# Recognition of a Compact Helical Surface by an Antibody Fv: A Case Study

The target is a YCII-related domain-containing protein from the fungus Coemansia; the sequence shown may be one domain of it. The binder is an antibody Fv, a heavy-chain variable domain paired with a light-chain one. Residues are numbered sequentially along each chain shown.

Target sequence: MSAEAASPPSSAADDVPKKTFVVIVSDFKDAEALNRRLSVRQMHLAEATNRRKKGSLVSGGAILDSHDDGKMVGSALVMRADSKEQIIEMLMSDPYTMGKAWDLDTVQIYPYVEADF

Starting binder sequence: VH: DVQLQESGPSLVKPSQTLSLTCSVTGDSINLVQRSWIRKFPGNRLEYMGYVSIDGSPSYNPSLKSRISITRDTSKNQYYLDLNSVTTEDTATYYCANDGLGYWGQGTLVTVSA VL: DIVLTQSPATLSVTPGNSVSLSCRASQSRKYNLHWYQQKSHESPRLLIKAGLLRSSGIPSRFSGSGSGTDFTLSINSVETEDFGMYFCQQDKGYLATFGGGTKLEIK

Backbone model:
């Protein structure tokens, strides 16, 4: 990573969105939510891989309820899109939303800039 | 292009089972959640339930003792069975995709002696 | 159980005027709320996703706003093809429910 934080993006990929966002979303809290998440996880990972290749997903992972035998209870993502509305569209089409794992009433979407260090 | 088509009887007698089929083209039914919705006379919509991608159903609690939603992935069809119907079950029945962006045309089912 | 209360039940409007339709949720929603249009003898059509996103093919005169318990569908400059029923819907978990609807009719 360059030491200069304000450098304009080089760039050329027409499918790479301009703005970066941090996204936090919790799963539903009912006893079956984890089973629903697991049932669609392979589809979710395939979509995440496609989005990473297109540049709309920078990083992502599961939020755990504990480091000690922790169960997945949500997701934290860094995403790129032209707007917050595009982020919401991507979340709505995600297998975790369609499979009733992610509770979009919990979602938090923040503008984000990665620190250069 | 995704299309959904309901089929089944238009008239069912009280106490019988209402059985409907949703045929899906342009999409595989096991890739998304598949729903049944009905519209009563007077324009009230009721979400009846769905079958998830793993084949597990979830039902509206008001219907739980009478409803069954199942699927056959080899035929790309899913089904509604509603037991012990009464005249209060007269409605237009719709099948729909997850997110309710694609709906069938609807089929009117009348429950009458 | 989540109840959605739509008001008014009927809204009479002259084409060209603008209207707002209300949906109140008994519990707070954020993006698990959607709007549908249903014209006579047609299936419902998804208008607004997540309270704010126009579905594909929906004219820009339709917009959605709100959060918490209060959501609004706005139609700027109503056209004759807009008359019909409008429903809000929540889909949090397996407890999807619809509002009672607002009938938009010509004045």

The site combines helical residues with nearby loops. Target residues D103 and D105 form an acidic patch beside the nonpolar I88, L104 and V107. Target E85, E89 and M92 lie along a helix facing the light chain, while target V40, M43, M98 and K100 lie toward the heavy chain. In the starting design, light-chain R29, K30, Y31 and N32 gather around D105, and light-chain D91 pairs with K100.

Structures and outcomes alike are computed, not measured: each reported effect rests on how a structure prediction model scores the interface. Each trial is compared with the parent sequence, the best design so far.

## 1. Light-chain K30R/L53V

In the first light-chain loop, K30 bonds to target D105 through its backbone and to the backbone of V107 through its side chain. L53, in the second loop, packs on target E85, I88 and E89. What K30R/L53V does, basically, is sharply reduce predicted binding, so the parent sequence stays. The variant's contacts cannot be read reliably. Both replacements are conservative, and chemistry alone does not explain so large a loss or assign it to either edit.

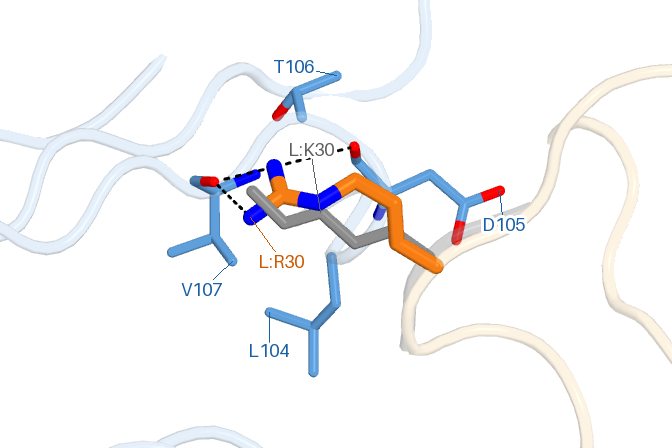
Light-chain K30R beside target L104, D105, T106 and V107, with the old side chain gray, the new one orange and the target blue. In every panel, a dashed line is a polar contact in that particular model; the description keeps to bonds found in a majority of the models.

## 2. Heavy-chain D98E with light-chain S28A

Heavy-chain D98, in the third loop, makes only marginal contact with target M98 and K100. Light-chain S28, in the first loop, lies at the fringe of D105. Relative to the parent sequence, D98E/S28A seems to leave predicted complex formation about the same, and the parent is retained. E98 has no steady contact, A28 remains peripheral, and heavy-chain L100 now packs on target M98. The small effect probably reflects how little either original side chain contributes.

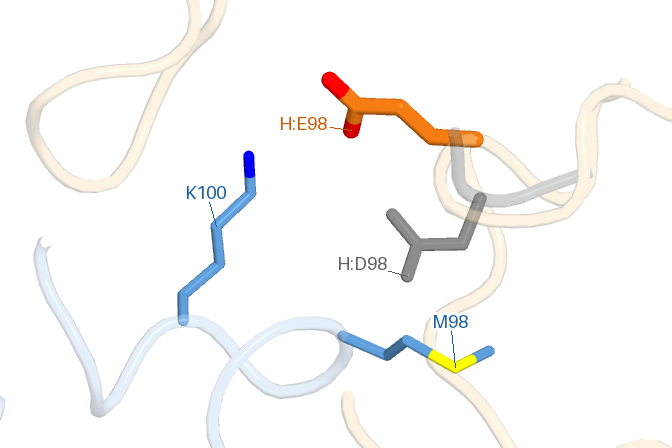
Heavy-chain D98E near target M98 and K100.

## 3. Light-chain Y31R/N32H

Both edits fall in the first light-chain loop. Y31 packs on target I88, L104 and V107, and its backbone bonds to D105. N32 hydrogen-bonds to D103 and D105. On the matter of Y31R/N32H, predicted binding suffers badly; the parent sequence stands. No dependable arrangement emerges for the new residues. A likely factor is the loss of an aromatic ring from a nonpolar pocket, though the edits are not separated.

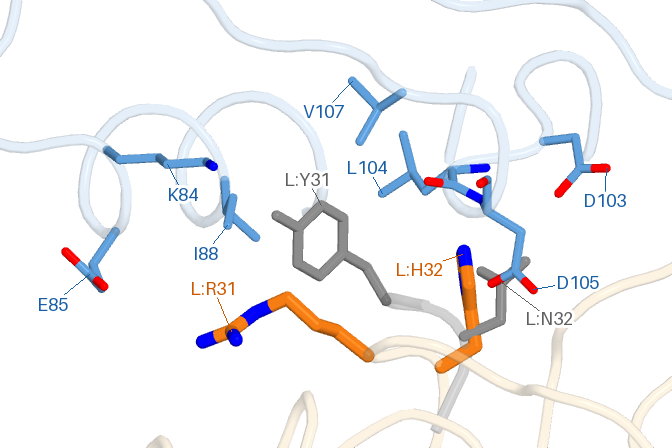
Light-chain Y31R and N32H with target K84, E85, I88, D103, L104, D105 and V107.

## 4. Light-chain N32K/K49W

N32 again supplies the hydrogen bonds to target D103 and D105. K49, a framework residue, forms a salt bridge with target E89 and packs on M92. Modelled in complex with the target, the N32K/K49W variant is seemingly a much weaker binder, and the parent sequence is kept. Its contacts are too uncertain to interpret. Tryptophan cannot replace lysine's charge opposite E89, which may contribute, but the pair leaves the share of each edit open.

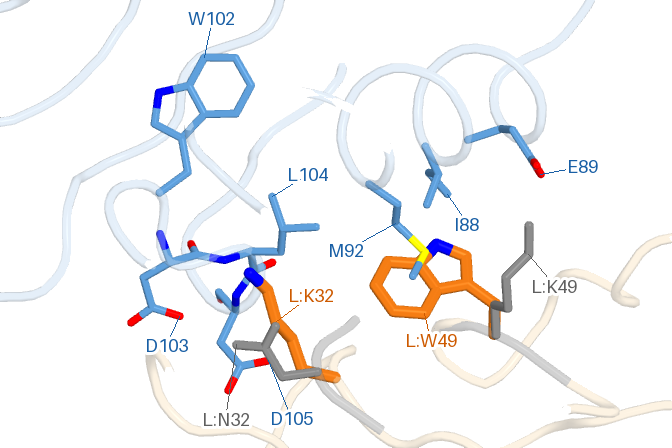
Light-chain N32K and K49W, laid onto the earlier design's pose, near target I88, E89, M92, W102, D103, L104 and D105.

## 5. Light-chain G93A

G93, in the third light-chain loop, lies close to target F28 and K100 without firm contact. Now, when it comes to G93A, predicted binding to the target gets worse, and the parent sequence continues. A93 packs on F28 and light-chain N32 gains contact with L104, but light-chain K92 no longer packs on D105. The added methyl group may crowd a spot that suits glycine, although the contacts only partly explain the loss.

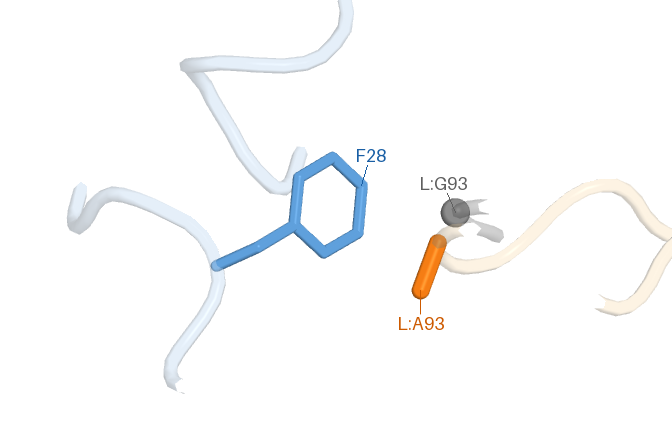
Light-chain G93A beside target F28.

## 6. Heavy-chain V32P

V32, in the first heavy-chain loop, lies near target M98 with little contact. The V32P variant's affinity for the target is predicted to be higher than that of the parent sequence, so P32 is carried forward. Proline packs on M43 and M98, and heavy-chain L100 also meets M98. Some light-chain contacts disappear, including those of L52 with E85 and I88. A nonpolar ring against two methionines is a plausible source of the gain.

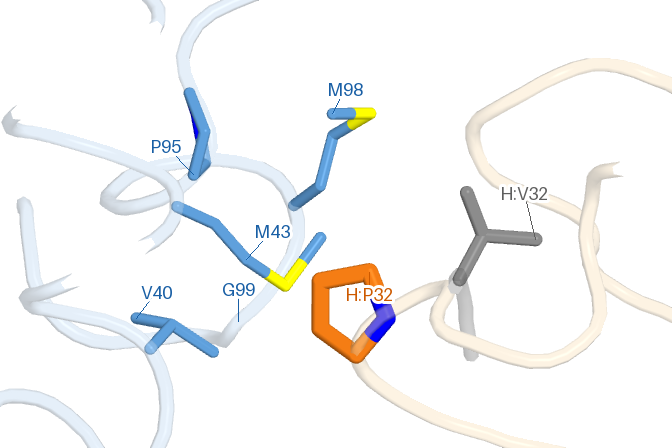
Heavy-chain V32P near target V40, M43, P95, M98 and G99.

## 7. Heavy-chain L31S with light-chain D91Q

Heavy-chain L31, in the first loop, sits at the margin of target M43. Light-chain D91, in the third loop, packs on K100 and forms a salt bridge with it. What L31S/D91Q does, basically, is boost predicted binding, and both edits join the parent sequence. S31 has no steady contact. Q91 still packs on K100 without the salt bridge, while heavy-chain Y47 and the backbone of light-chain Y94 gain hydrogen bonds to K100. These new polar contacts may offset the lost charge pair, but neither edit can claim the gain.

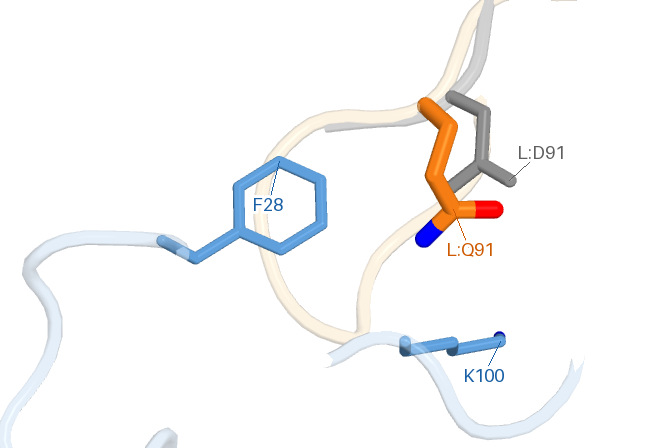
Light-chain D91Q beside target F28 and K100.

## 8. Light-chain K30R/Y94H

K30 keeps its bonds to target D105 and the V107 backbone. Y94, in the third light-chain loop, packs on R36 and reaches K100 through its backbone. Relative to the parent sequence, K30R/Y94H seems to leave predicted complex formation about the same; the parent is retained. R30 preserves the earlier contacts, though it comes near the like-charged target K84, and H94 touches R36 and K100 only lightly. Arginine's retained positive charge probably helps it substitute for lysine.

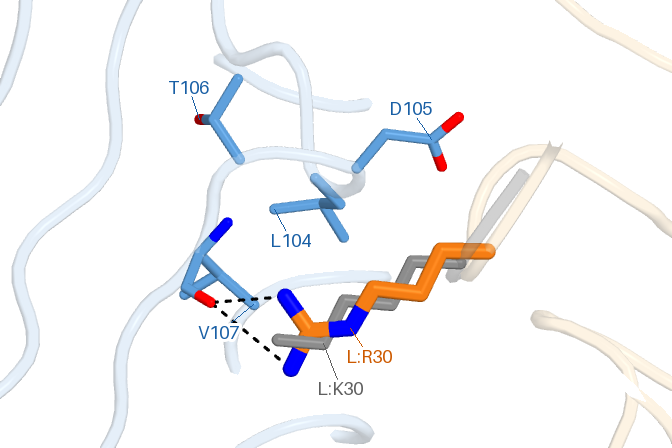
Light-chain K30R with target L104, D105, T106 and V107.

## 9. Light-chain K92Y/G93R

These neighbors occupy the third light-chain loop. K92 lies near target F28, and G93 runs close to F28, D30, R36 and K100, neither with firm contact. On the matter of K92Y/G93R, predicted binding suffers, and the parent sequence stays. R93 packs on F28 and D30 and forms a salt bridge with D30, while Y92 remains marginal. The K100 hydrogen bonds from heavy-chain Y47 and light-chain Y94 vanish, perhaps costing more than the new charge pair returns.

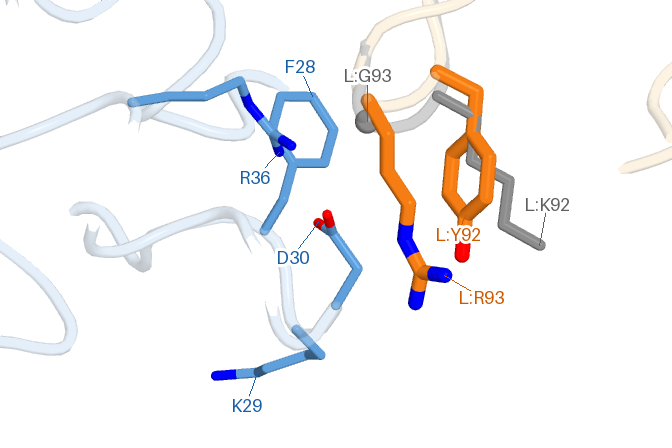
Light-chain K92Y and G93R near target F28, K29, D30 and R36.

## 10. Heavy-chain P32L/Y50D

P32 packs on target M43 and M98. Y50, in the second heavy-chain loop, packs on K100. Modelled with the target, the P32L/Y50D variant is seemingly a weaker binder, so the parent sequence remains. L32 keeps M98 but loses M43; D50 forms a salt bridge with K100, yet the light-chain Y94 backbone bond to K100 is lost. The new charge pair evidently does not compensate for the combined changes, whose separate effects are unresolved.

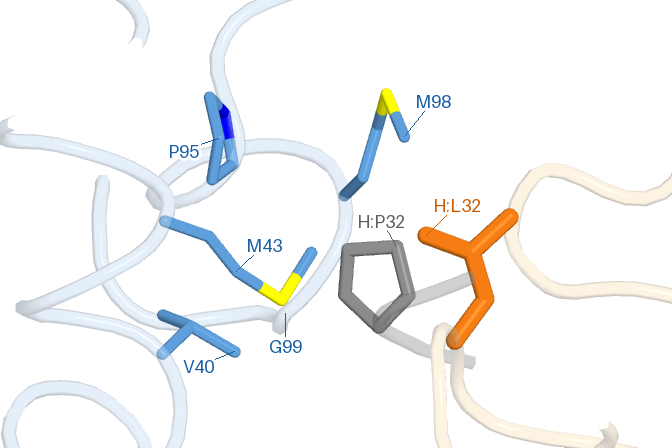
Heavy-chain P32L beside target V40, M43, P95, M98 and G99.

## 11. Heavy-chain Y50E with light-chain K30M

Heavy-chain Y50 packs on target K100, and light-chain K30 serves D105 and V107 as before. Now, when it comes to Y50E/K30M, predicted binding gets worse, and the parent sequence is kept. E50 packs on K100 and adds a salt bridge. M30 retains its backbone bond and packing at D105 but loses the side-chain bond to the V107 backbone. Methionine's lack of charge beside an aspartate may contribute to the decline.

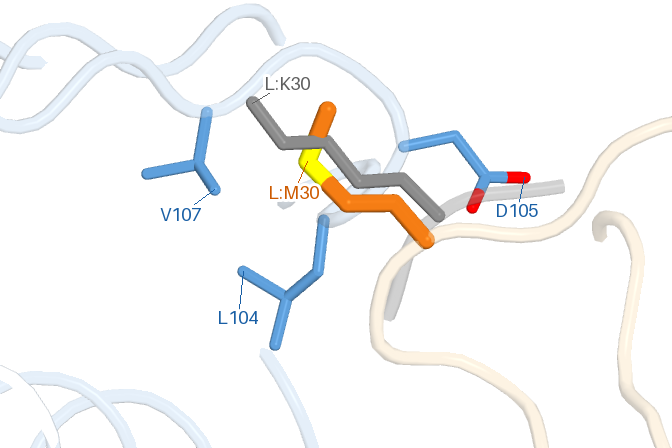
Light-chain K30M near target L104, D105 and V107.

## 12. Light-chain Y31T/Y94L

Y31 fills the nonpolar area formed by target I88, L104 and V107, while Y94 packs on R36 and bonds to K100 through its backbone. The Y31T/Y94L variant's affinity is predicted to be far lower than that of the parent sequence, which stands. The new contacts cannot be placed with confidence. Threonine is much smaller than tyrosine and lacks its ring, a possible cause, but the loss cannot be divided between the edits.

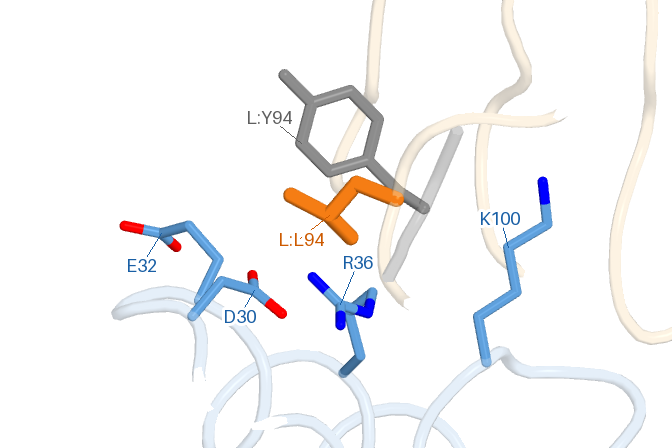
Light-chain Y94L, laid onto the earlier design's pose, with target D30, E32, R36 and K100.

## 13. Heavy-chain D54N with light-chain Y31W

Heavy-chain D54, in the second loop, packs on target S39. Light-chain Y31 holds its place against I88, L104 and V107. What D54N/Y31W does, basically, is reduce predicted binding, leaving the parent sequence in place. N54 still packs on S39. W31 keeps its backbone bond to D105 and its contacts with I88 and V107, but exchanges L104 for I109. Tryptophan's greater bulk may fit this pocket less well.

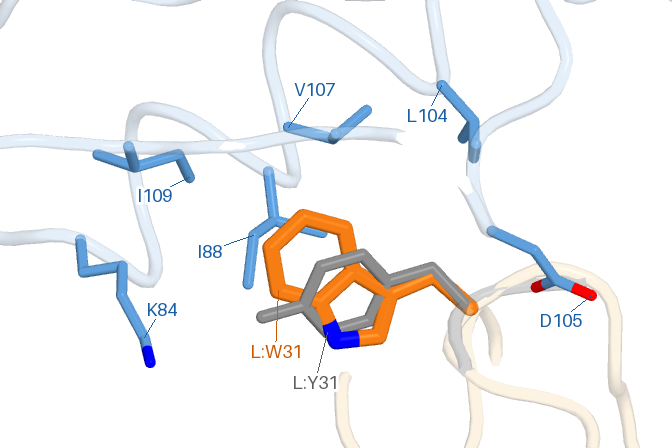
Light-chain Y31W with target K84, I88, L104, D105, V107 and I109.

## 14. Heavy-chain G99S with light-chain A50I

Heavy-chain G99, in the third loop, has no steady target contact. Light-chain A50, in the second loop, packs on M92. Relative to the parent sequence, G99S/A50I seems to strongly disfavor predicted complex formation, and the parent is retained. I50 packs on both I88 and M92, but heavy-chain Q33 and Y47 lose K100, and light-chain H34 loses M92. Added bulk may disturb the surrounding fit, though the edits remain confounded.

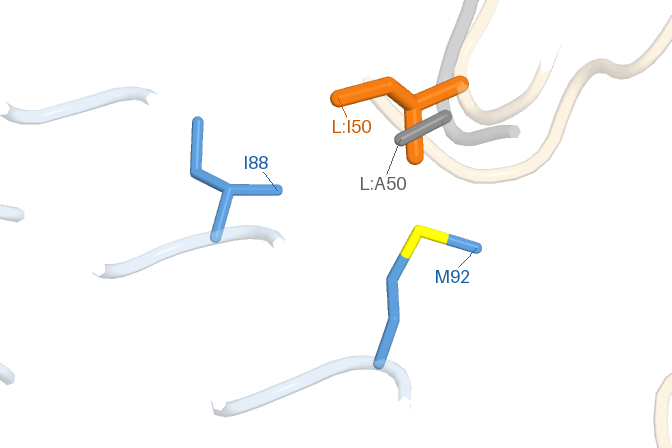
Light-chain A50I beside target I88 and M92.

## 15. Heavy-chain Y50Q with light-chain R29K

Heavy-chain Y50 packs on target K100. Light-chain R29, in the first loop, forms a salt bridge with D105. On the matter of Y50Q/R29K, predicted binding improves, and both edits enter the parent sequence. Q50 packs on K100 and hydrogen-bonds to it; K29 keeps the salt bridge and also packs on D105. Heavy-chain I53 gains contact with S39. Glutamine's added polar contact offers a likely reason, without excluding a contribution from K29.

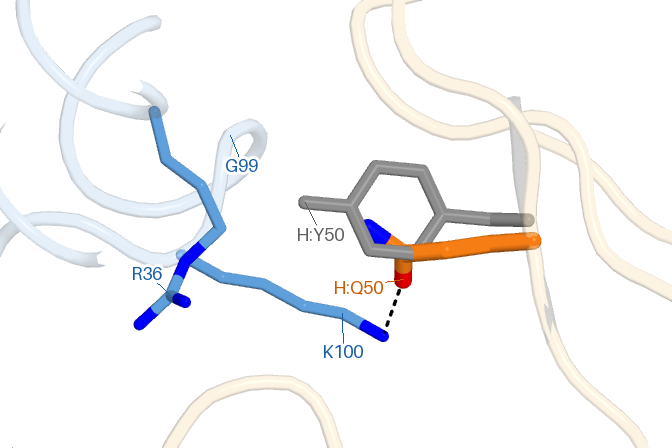
Heavy-chain Y50Q near target R36, G99 and K100.

## 16. Light-chain L53H

L53 packs on target E85, I88 and E89. Modelled with the target, the L53H variant is seemingly a weaker binder, and the parent sequence remains. H53 touches only E85. Light-chain H34 also loses M92, and light-chain K49 loses its salt bridge with E89. Histidine is more polar than leucine and probably suits the contact with I88 less well.

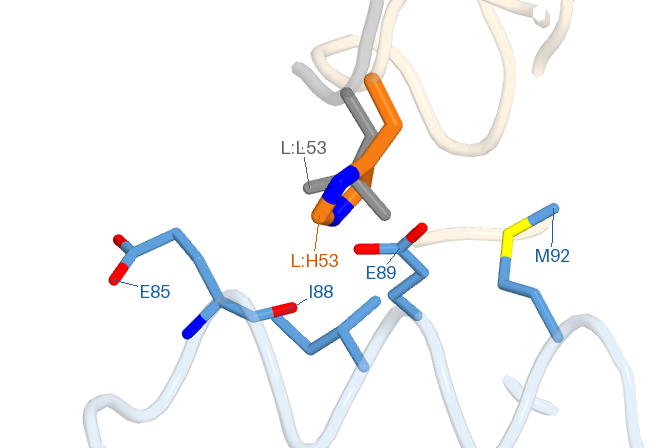
Light-chain L53H with target E85, I88, E89 and M92.

## 17. Light-chain K29I/G93S

K29 packs on target D105 and forms a salt bridge with it; G93 passes near F28, D30, R36 and K100. The K29I/G93S variant's affinity is predicted to be far lower than that of the parent sequence, which is kept. Its contacts are not reliably resolved. Isoleucine cannot supply the charge that pairs with D105, a probable factor, although G93S may also contribute.

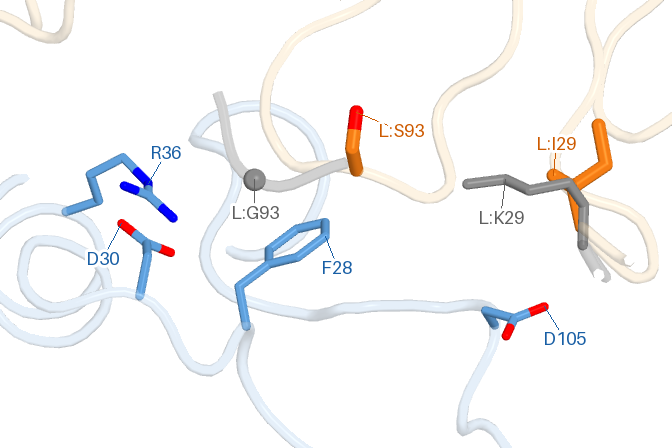
Light-chain K29I and G93S near target F28, D30, R36 and D105.

## The Resulting Design

The best design is the one from trial 15, carrying heavy-chain L31S, V32P and Y50Q with light-chain R29K and D91Q. It is predicted to bind far better than the starting design; whether it binds in reality is unknown.

Final binder sequence: VH: DVQLQESGPSLVKPSQTLSLTCSVTGDSINSPQRSWIRKFPGNRLEYMGQVSIDGSPSYNPSLKSRISITRDTSKNQYYLDLNSVTTEDTATYYCANDGLGYWGQGTLVTVSA VL: DIVLTQSPATLSVTPGNSVSLSCRASQSKKYNLHWYQQKSHESPRLLIKAGLLRSSGIPSRFSGSGSGTDFTLSINSVETEDFGMYFCQQQKGYLATFGGGTKLEIK

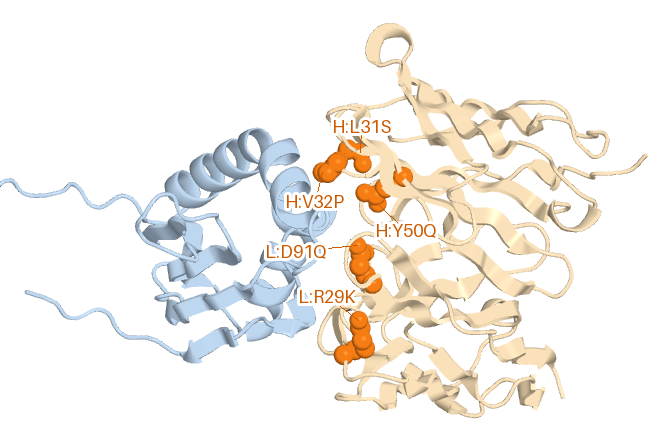
The whole final complex, with the target pale blue, the binder pale orange and the side chains that differ from the start shown as orange spheres.

## What This Target Wants from a Binder

The predictions favor a positively charged, hydrogen-bonding first light-chain loop around target D105. Lysine serves well at light-chain 29 and 30; arginine at 30 is tolerated in one pairing but not in another. Tyrosine at 31 suits the nonpolar pocket beside D105: arginine, threonine and tryptophan all accompany losses, though always with a second edit. Asparagine at 32 also appears worth keeping.

Along the target helix, the predictions favor leucine at light-chain 53, where histidine alone is worse, and lysine at 49 opposite E89. Small residues look preferable at light-chain 50 and 93. Alanine alone weakens the design at 93, while the evidence at 50 comes from a paired edit.

On the heavy-chain side, proline at 32 suits the methionine-lined surface, the clearest single gain. Around target K100, neutral polar side chains do well: glutamine at heavy-chain 50 and light-chain 91 appears in improved designs, whereas aspartate or glutamate at heavy-chain 50 accompanies losses despite new salt bridges. Because those edits came in pairs, this remains a tendency. The broader lesson is to avoid judging an edit by one added contact: a new charge pair or a larger nonpolar side chain can coincide with the loss of contacts elsewhere.